# Designing an antibody Fv against a Chryseobacterium protein

The target is a T9SS type A sorting domain-containing protein from an unclassified Chryseobacterium, possibly just one domain of it.

Target sequence: MLSTKENNISHQIKIYPNPVNDIIFIKNGEDIKSFQIVDATGRIVLKETLEKNFINIQQLVSGQYILQIIKSNGTETFKFIKK

Starting Fv, with VH and VL each numbered sequentially: VH: DVQLQESGPSLVKPSQTLSLTCSVTGDSITYGSWSWIRKFPGNRLEYMGYVGYNGKTYYNPSLKSRISITRDTSKNQYYLDLNSVTTEDTATYYCANVNKGYWGQGTLVTVSA VL: DIVLTQSPATLSVTPGNSVSLSCRASQSVLLMLHWYQQKSHESPRLLIKAADTRMSGIPSRFSGSGSGTDFTLSINSVETEDFGMYFCQQSRSLPYTFGGGTKLEIK

This is the structural model for those sequences.
Amino acid sequence: MLSTKENNISHQIKIYPNPVNDIIFIKNGEDIKSFQIVDATGRIVLKETLEKNFINIQQLVSGQYILQIIKSNGTETFKFIKK
Amino acid sequence: DVQLQESGPSLVKPSQTLSLTCSVTGDSITYGSWSWIRKFPGNRLEYMGYVGYNGKTYYNPSLKSRISITRDTSKNQYYLDLNSVTTEDTATYYCANVNKGYWGQGTLVTVSA
Amino acid sequence: DIVLTQSPATLSVTPGNSVSLSCRASQSVLLMLHWYQQKSHESPRLLIKAADTRMSGIPSRFSGSGSGTDFTLSINSVETEDFGMYFCQQSRSLPYTFGGGTKLEIK
Repeated sequence: MLSTKENNISHQIKIYPNPVNDIIFIKNGEDIKSFQIVDATGRIVLKETLEKNFINIQQLVSGQYILQIIKSNGTETFKFIKK
Repeated sequence: DVQLQESGPSLVKPSQTLSLTCSVTGDSITYGSWSWIRKFPGNRLEYMGYVGYNGKTYYNPSLKSRISITRDTSKNQYYLDLNSVTTEDTATYYCANVNKGYWGQGTLVTVSA
Repeated sequence: DIVLTQSPATLSVTPGNSVSLSCRASQSVLLMLHWYQQKSHESPRLLIKAADTRMSGIPSRFSGSGSGTDFTLSINSVETEDFGMYFCQQSRSLPYTFGGGTKLEIK
């Protein structure tokens, strides 16, 4: 994980659980506009606006993914494992 | 703007296969989930299933393996096949992306001798 | 399957008055309960996503509340274009399920 300068760690976006079955929960996600999820081959598998602090991933097959969260002030990236 | 449009026959005979097409414009069916939902006379809605990214499918067990949902990403279309229909399958059929709130206009399919 | 029970089945209201529509789930759906409006000969229109999040373009007189098993759609100062069917839908568990609907009609 790349450490950011000057940012308050208590305000960082966090996702849980990981590994995850069906629903990703997002902490500190009030500034999120949209997200996309990419699979191990780099293919976009989900791309949606985010209206609430969770993402339903029931449709994903088991494996490793990257969640890209687009905020008003930048983009954050998270790895997760779908069970 | 995203549009979903159902097409197919409005009358199907019992024991035949009901086949419908959903044409999608304004978004790609290569990601997300793309669903079929039907509304029976009397306003009861039933979620039938979806086809998602990588071709993964889900089918409502109530349809007892009579259902198949497929897609053609080159045409940005996805399809419903419902086998061995009876008059109880008479309904308005919608294609939809439920997570995004996109719905087609719906097409009434009557199953009658 | 998660059963969604909507009440009342029919709600008669004079325009300008406010109403509340109920949706009750047979087991917890967390916040994964959504509200639709469907007018005659139209497609369902998503009003409220995830219990209380109003979709873009939906008038502010529509609001949603609740979590778990008890959910409410409120329409403050009903307008004539609001008459039609309202139903709830859960996305906590597959198959997704819908309530039986509430018909909102002019008194």

All structures and changes in binding described here are computed predictions, not laboratory measurements.

## The VL loops

VL T53 in CDR-L2 touches target E51, and VL L94 in CDR-L3 touches target Q58. What do T53->V and L94->F do together?

Result: Predicted affinity holds steady, and neither edit is kept. V53 also reaches target K52, but F94 only grazes Q58, and VH S33 and K56 lose some contacts with target Q58 and Q59. Gains and losses may cancel.

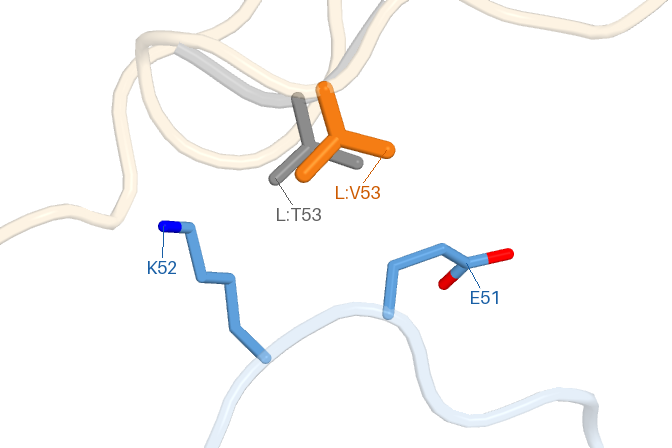
VL T53->V beside target E51 and K52, with the old side chain gray, the new one orange and target residues blue. The close-ups each come from a single predicted structure, whose polar contacts are dashed; the text follows the consensus of the predictions, so the two can differ.

VL L30 in CDR-L1 rests against target F25. How does L30->M fare?

Result: Predicted affinity rises, making this the running best. M30 touches the same residue, so the contacts do not explain the gain. Flexible methionine may fit the aromatic ring more closely.

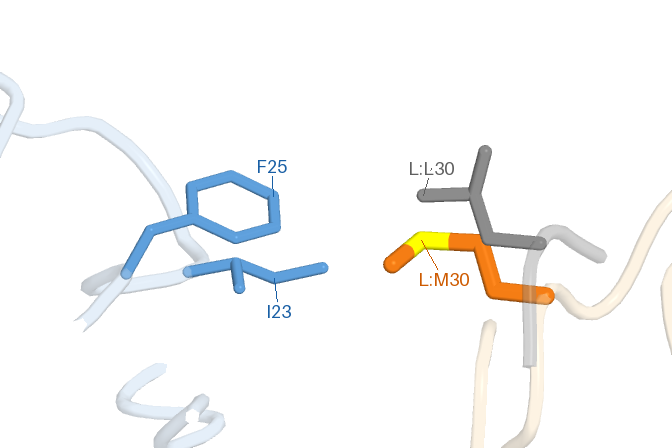
VL L30->M beside target I23 and F25.

## CDR-H2 and the target's Q58–V61 loop

VH K56 hydrogen-bonds to the backbone of target Q58, Q59 and L60, and touches Q59 and V61. What follows from K56->N?

Result: The edit raises predicted affinity and is carried forward. N56 keeps only the V61 contact here, while VL M32 gains one with target N56. A short, neutral side chain may be cheaper to bury than lysine.

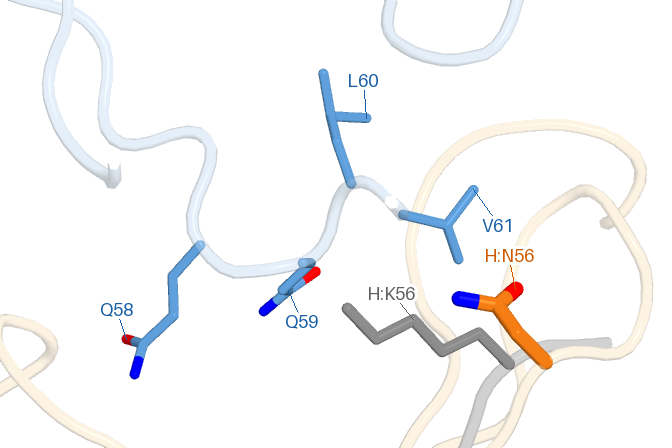
VH K56->N beside target Q58, Q59, L60 and V61.

VH N56 now lies against target V61. What about N56->D?

Result: Predicted affinity falls, so asparagine stays. D56 hardly reaches V61, and VH Y50 loses target Q59, despite new contacts with target E48 and E51 elsewhere. A negative charge probably sits poorly near valine and backbone carbonyls.

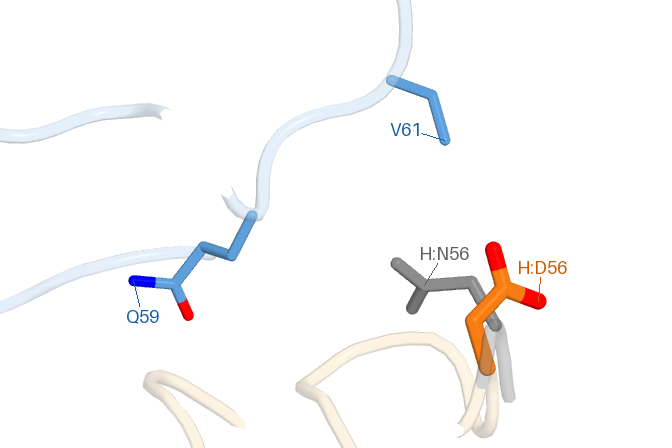
VH N56->D beside target Q59 and V61.

## CDR-H1

VH Y31 covers target I44, V45 and K47. What does Y31->I change?

Result: Predicted affinity rises, and I31 joins the running best. It touches target I44 and L46, suggesting that a compact, branched side chain nests better in this hydrophobic patch than tyrosine does.

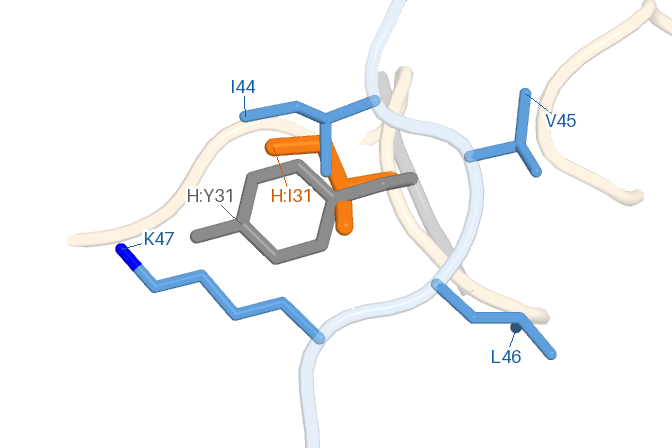
VH Y31->I beside target I44, V45, L46 and K47.

VH S33 hydrogen-bonds to target Q59. How does S33->K affect the interface?

Result: Predicted affinity falls sharply, and the edit is dropped. K33 touches Q59 without the hydrogen bond, and VH N56 loses target V61. The long, charged side chain likely crowds the site.

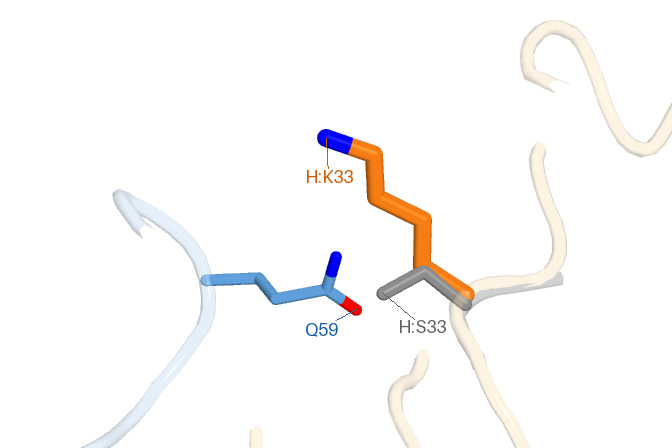
VH S33->K beside target Q59.

At the same serine, bonded to target Q59, what does VH S33->T do?

Result: There is little change in predicted affinity, and serine stays. T33 trades the hydrogen bond for simple contact, while VL S91 gains a backbone hydrogen bond to target Q58. Threonine seems small enough to fit.

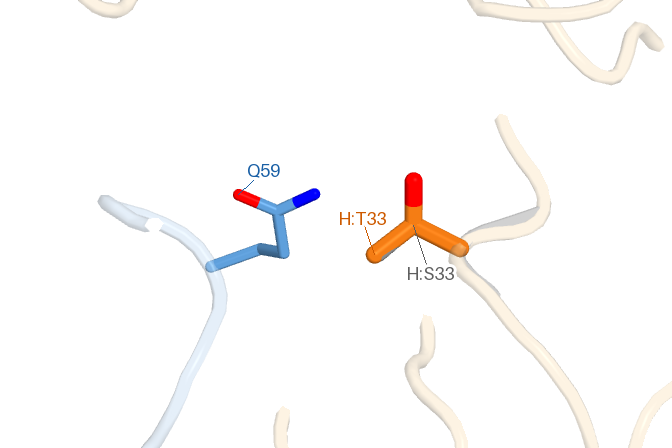
VH S33->T beside target Q59.

VH G32 forms a backbone-to-backbone hydrogen bond with a target strand at V45. What happens with G32->E?

Result: The edit lowers predicted affinity and is discarded. E32 keeps that bond and touches target L46, and VL K49 gains a salt bridge to target E48. However, VH I31 loses target I44 and L46, so the added side chain probably displaces its neighbour.

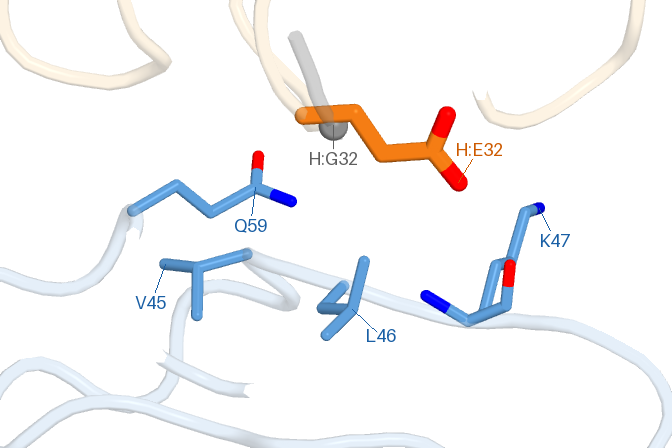
VH G32->E beside target V45, L46, K47 and Q59.

Back at VH S33 and its hydrogen bond to target Q59, how does S33->E compare?

Result: Predicted affinity falls, leaving the running best in place. E33 still hydrogen-bonds to Q59, but VH N99 loses its hold on target E48. With both lysine and glutamate faring poorly, this position appears to need a small, neutral residue.

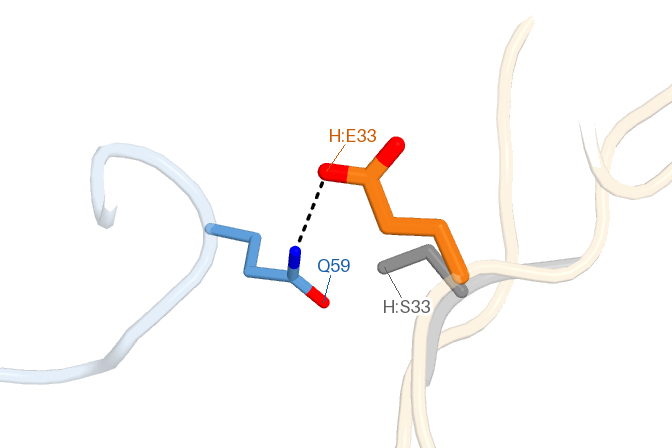
VH S33->E beside target Q59.

## CDR-H2 around target Q59 and Y65

VH Y53 lies against target V45 and L60, and hydrogen-bonds to target Y65 and the V61 backbone. What comes of Y53->Q?

Result: Predicted affinity is about level, and tyrosine is retained. Q53 preserves both hydrogen bonds and touches V45 and Y65, which suggests that the polar contacts matter more than the ring.

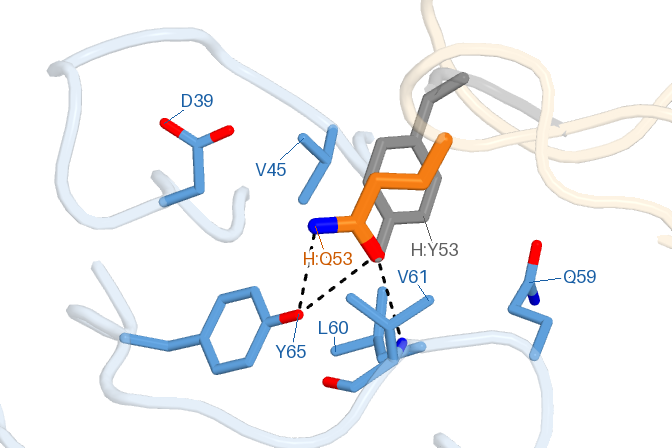
VH Y53->Q beside target V45, L60, V61 and Y65.

VH Y50 leans on target Q59. What is the effect of Y50->R?

Result: Predicted affinity falls, and Y50 stays. R50 still touches Q59, but VH N56 loses its V61 contact and a hydrogen bond to the Q59 backbone that it makes in the running best. Arginine may unsettle the fit around this target loop.

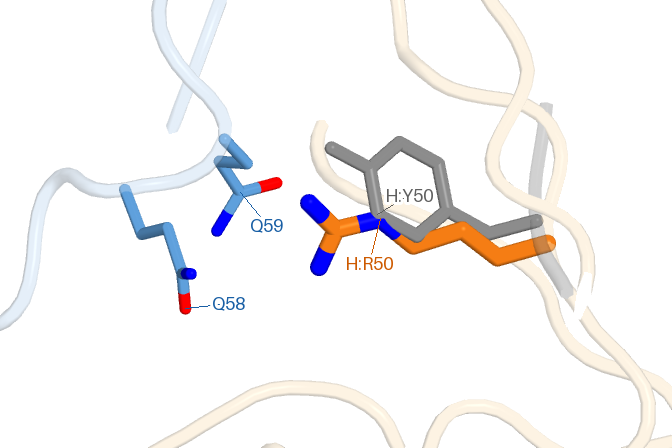
VH Y50->R beside target Q58 and Q59.

VH Y50 touches target Q59, while VH N56 bonds to that residue's backbone and touches target V61. How do Y50->L and N56->L fare together?

Result: The pair lowers predicted affinity and is set aside. L50 makes no lasting target contact, and L56, whose side chain cannot hydrogen-bond, only brushes V61. Either loss could be responsible.

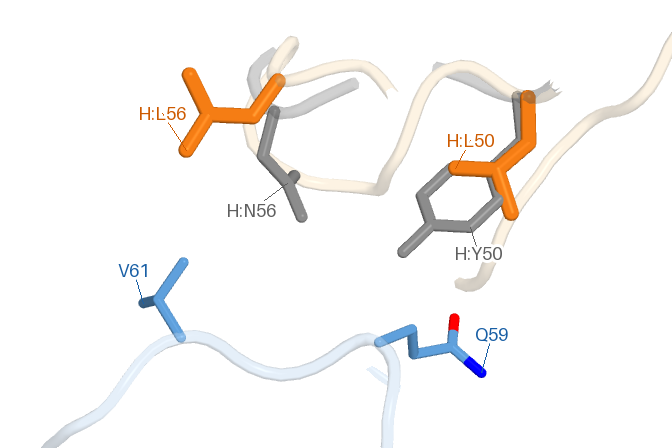
VH N56->L and Y50->L beside target Q59 and V61.

VH Y53 hydrogen-bonds to target V61 and Y65, and VL S91 makes a backbone hydrogen bond to target N56. What about VH Y53->W with VL S91->T?

Result: Predicted affinity falls, and neither is adopted. T91 keeps its bond, whereas W53 touches target V45, Q59 and L60 but loses both hydrogen bonds. That loss is a plausible cause, though the edits are not tested separately.

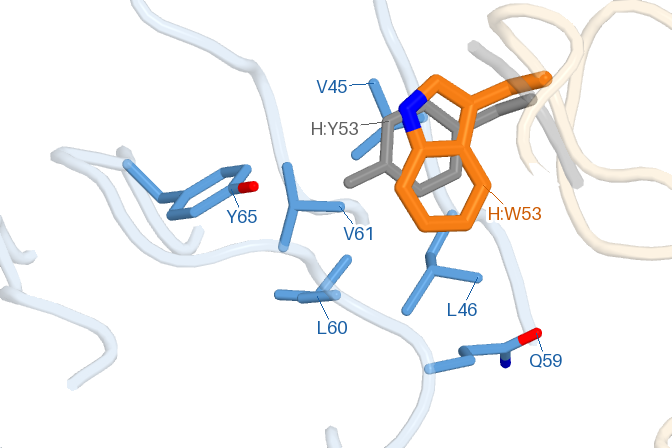
VH Y53->W beside target V45, Q59, L60, V61 and Y65.

VH Y50 meets target Q59. What does removing its hydroxyl with Y50->F do?

Result: Predicted affinity hardly moves, and the running best stands. F50 maintains the Q59 contact, so the ring appears to be the useful part.

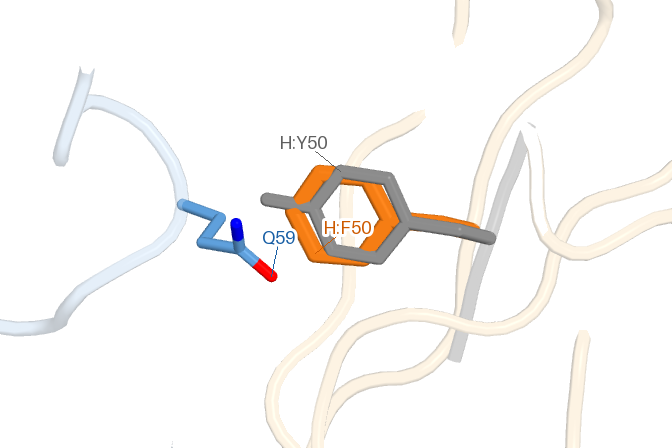
VH Y50->F beside target Q59.

## CDR-L3 and the surrounding loops

VL R92 lies against target I23 and makes a backbone hydrogen bond to target N56. How does R92->N turn out?

Result: Predicted affinity falls steeply, so arginine remains. N92 loses both contacts and merely skims target Q58. Arginine's long aliphatic stem probably covers I23 in a way that asparagine cannot.

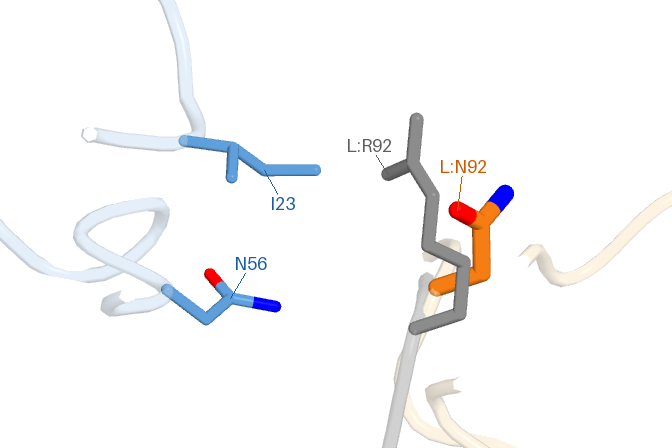
VL R92->N beside target I23 and N56.

VH I31 touches target I44 and L46, and VH Y50 touches target Q59. What follows from I31->L with Y50->P?

Result: A large fall in predicted affinity rules out the pair. L31 trades L46 for target V45, and P50 still meets Q59, but hydrogen bonds vanish between VH Y53 and target V61 and between VH N99 and target E48. Proline may distort CDR-H2, although the leucine could also contribute.

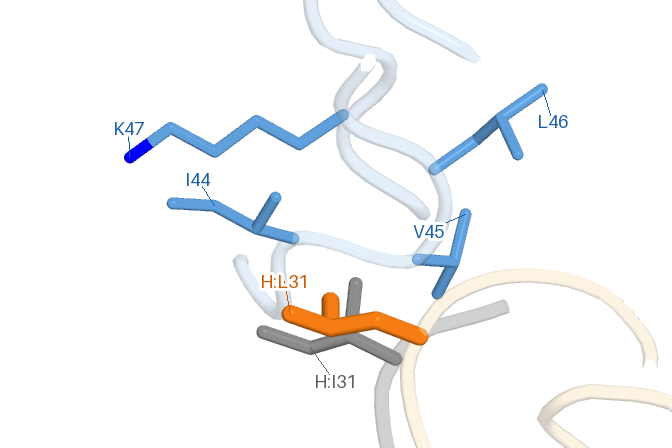
VH I31->L beside target I44, V45, L46 and K47.

VL T53 touches target E51, and VL L94 touches target Q58 and makes a backbone hydrogen bond to it. What do T53->V and L94->Y do together?

Result: Predicted affinity rises, and both edits are kept. V53 still meets E51, and Y94 rests on Q58 without the hydrogen bond, so the contacts offer no clear explanation. Tyrosine may suit the glutamine better than the earlier phenylalanine, but the rest of the binder has also changed, so neither edit can take sole credit.

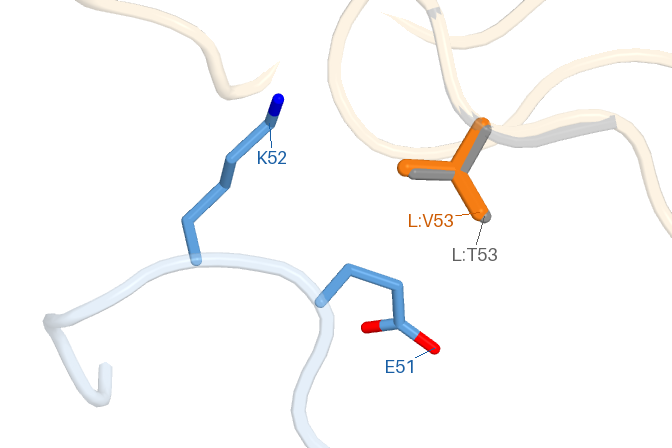
VL T53->V beside target E51 and K52.

## What the target wants

The best design carries VH Y31->I and K56->N with VL L30->M, T53->V and L94->Y. Its predicted affinity is far above the start's, and its interface is modelled with confidence.

Final sequence: VH: DVQLQESGPSLVKPSQTLSLTCSVTGDSITIGSWSWIRKFPGNRLEYMGYVGYNGNTYYNPSLKSRISITRDTSKNQYYLDLNSVTTEDTATYYCANVNKGYWGQGTLVTVSA VL: DIVLTQSPATLSVTPGNSVSLSCRASQSVMLMLHWYQQKSHESPRLLIKAADVRMSGIPSRFSGSGSGTDFTLSINSVETEDFGMYFCQQSRSYPYTFGGGTKLEIK

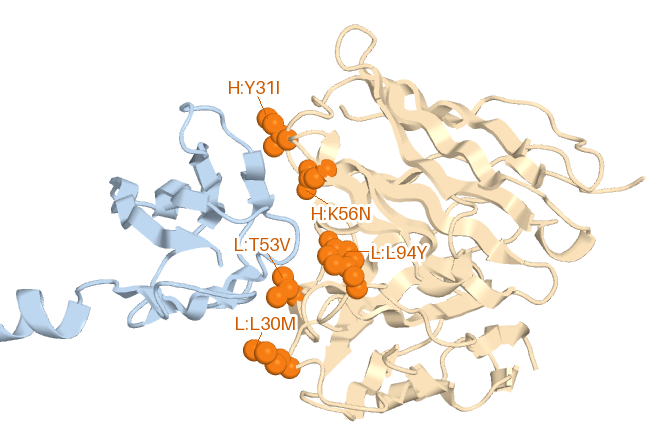
The final complex, with the target pale blue, the binder pale orange and side chains that differ from the start as orange spheres.

The predictions favor hydrophobic cover on two target patches: isoleucine at VH 31 against I44 and L46, and methionine at VL 30 against I23, F25 and F54. VL R92 also supplies a long side chain over I23. Between the patches, VH G32 pairs with the target backbone at V45.

Around target Q59, V61 and Y65, they favor neutral side chains: serine or threonine at VH 33, an aromatic ring at VH 50, hydrogen-bonding tyrosine or glutamine at VH 53, and asparagine at VH 56. VL V53 and Y94, beside target E51 and Q58, are supported only as a pair. The salt bridges from VL K49 to target E51 and from VL D52 to target K52 persist, though no edit tests them.

On these predictions, avoid long, charged side chains at VH 32, 33 and 50, charge at VH 56, and shortening VL R92 to asparagine.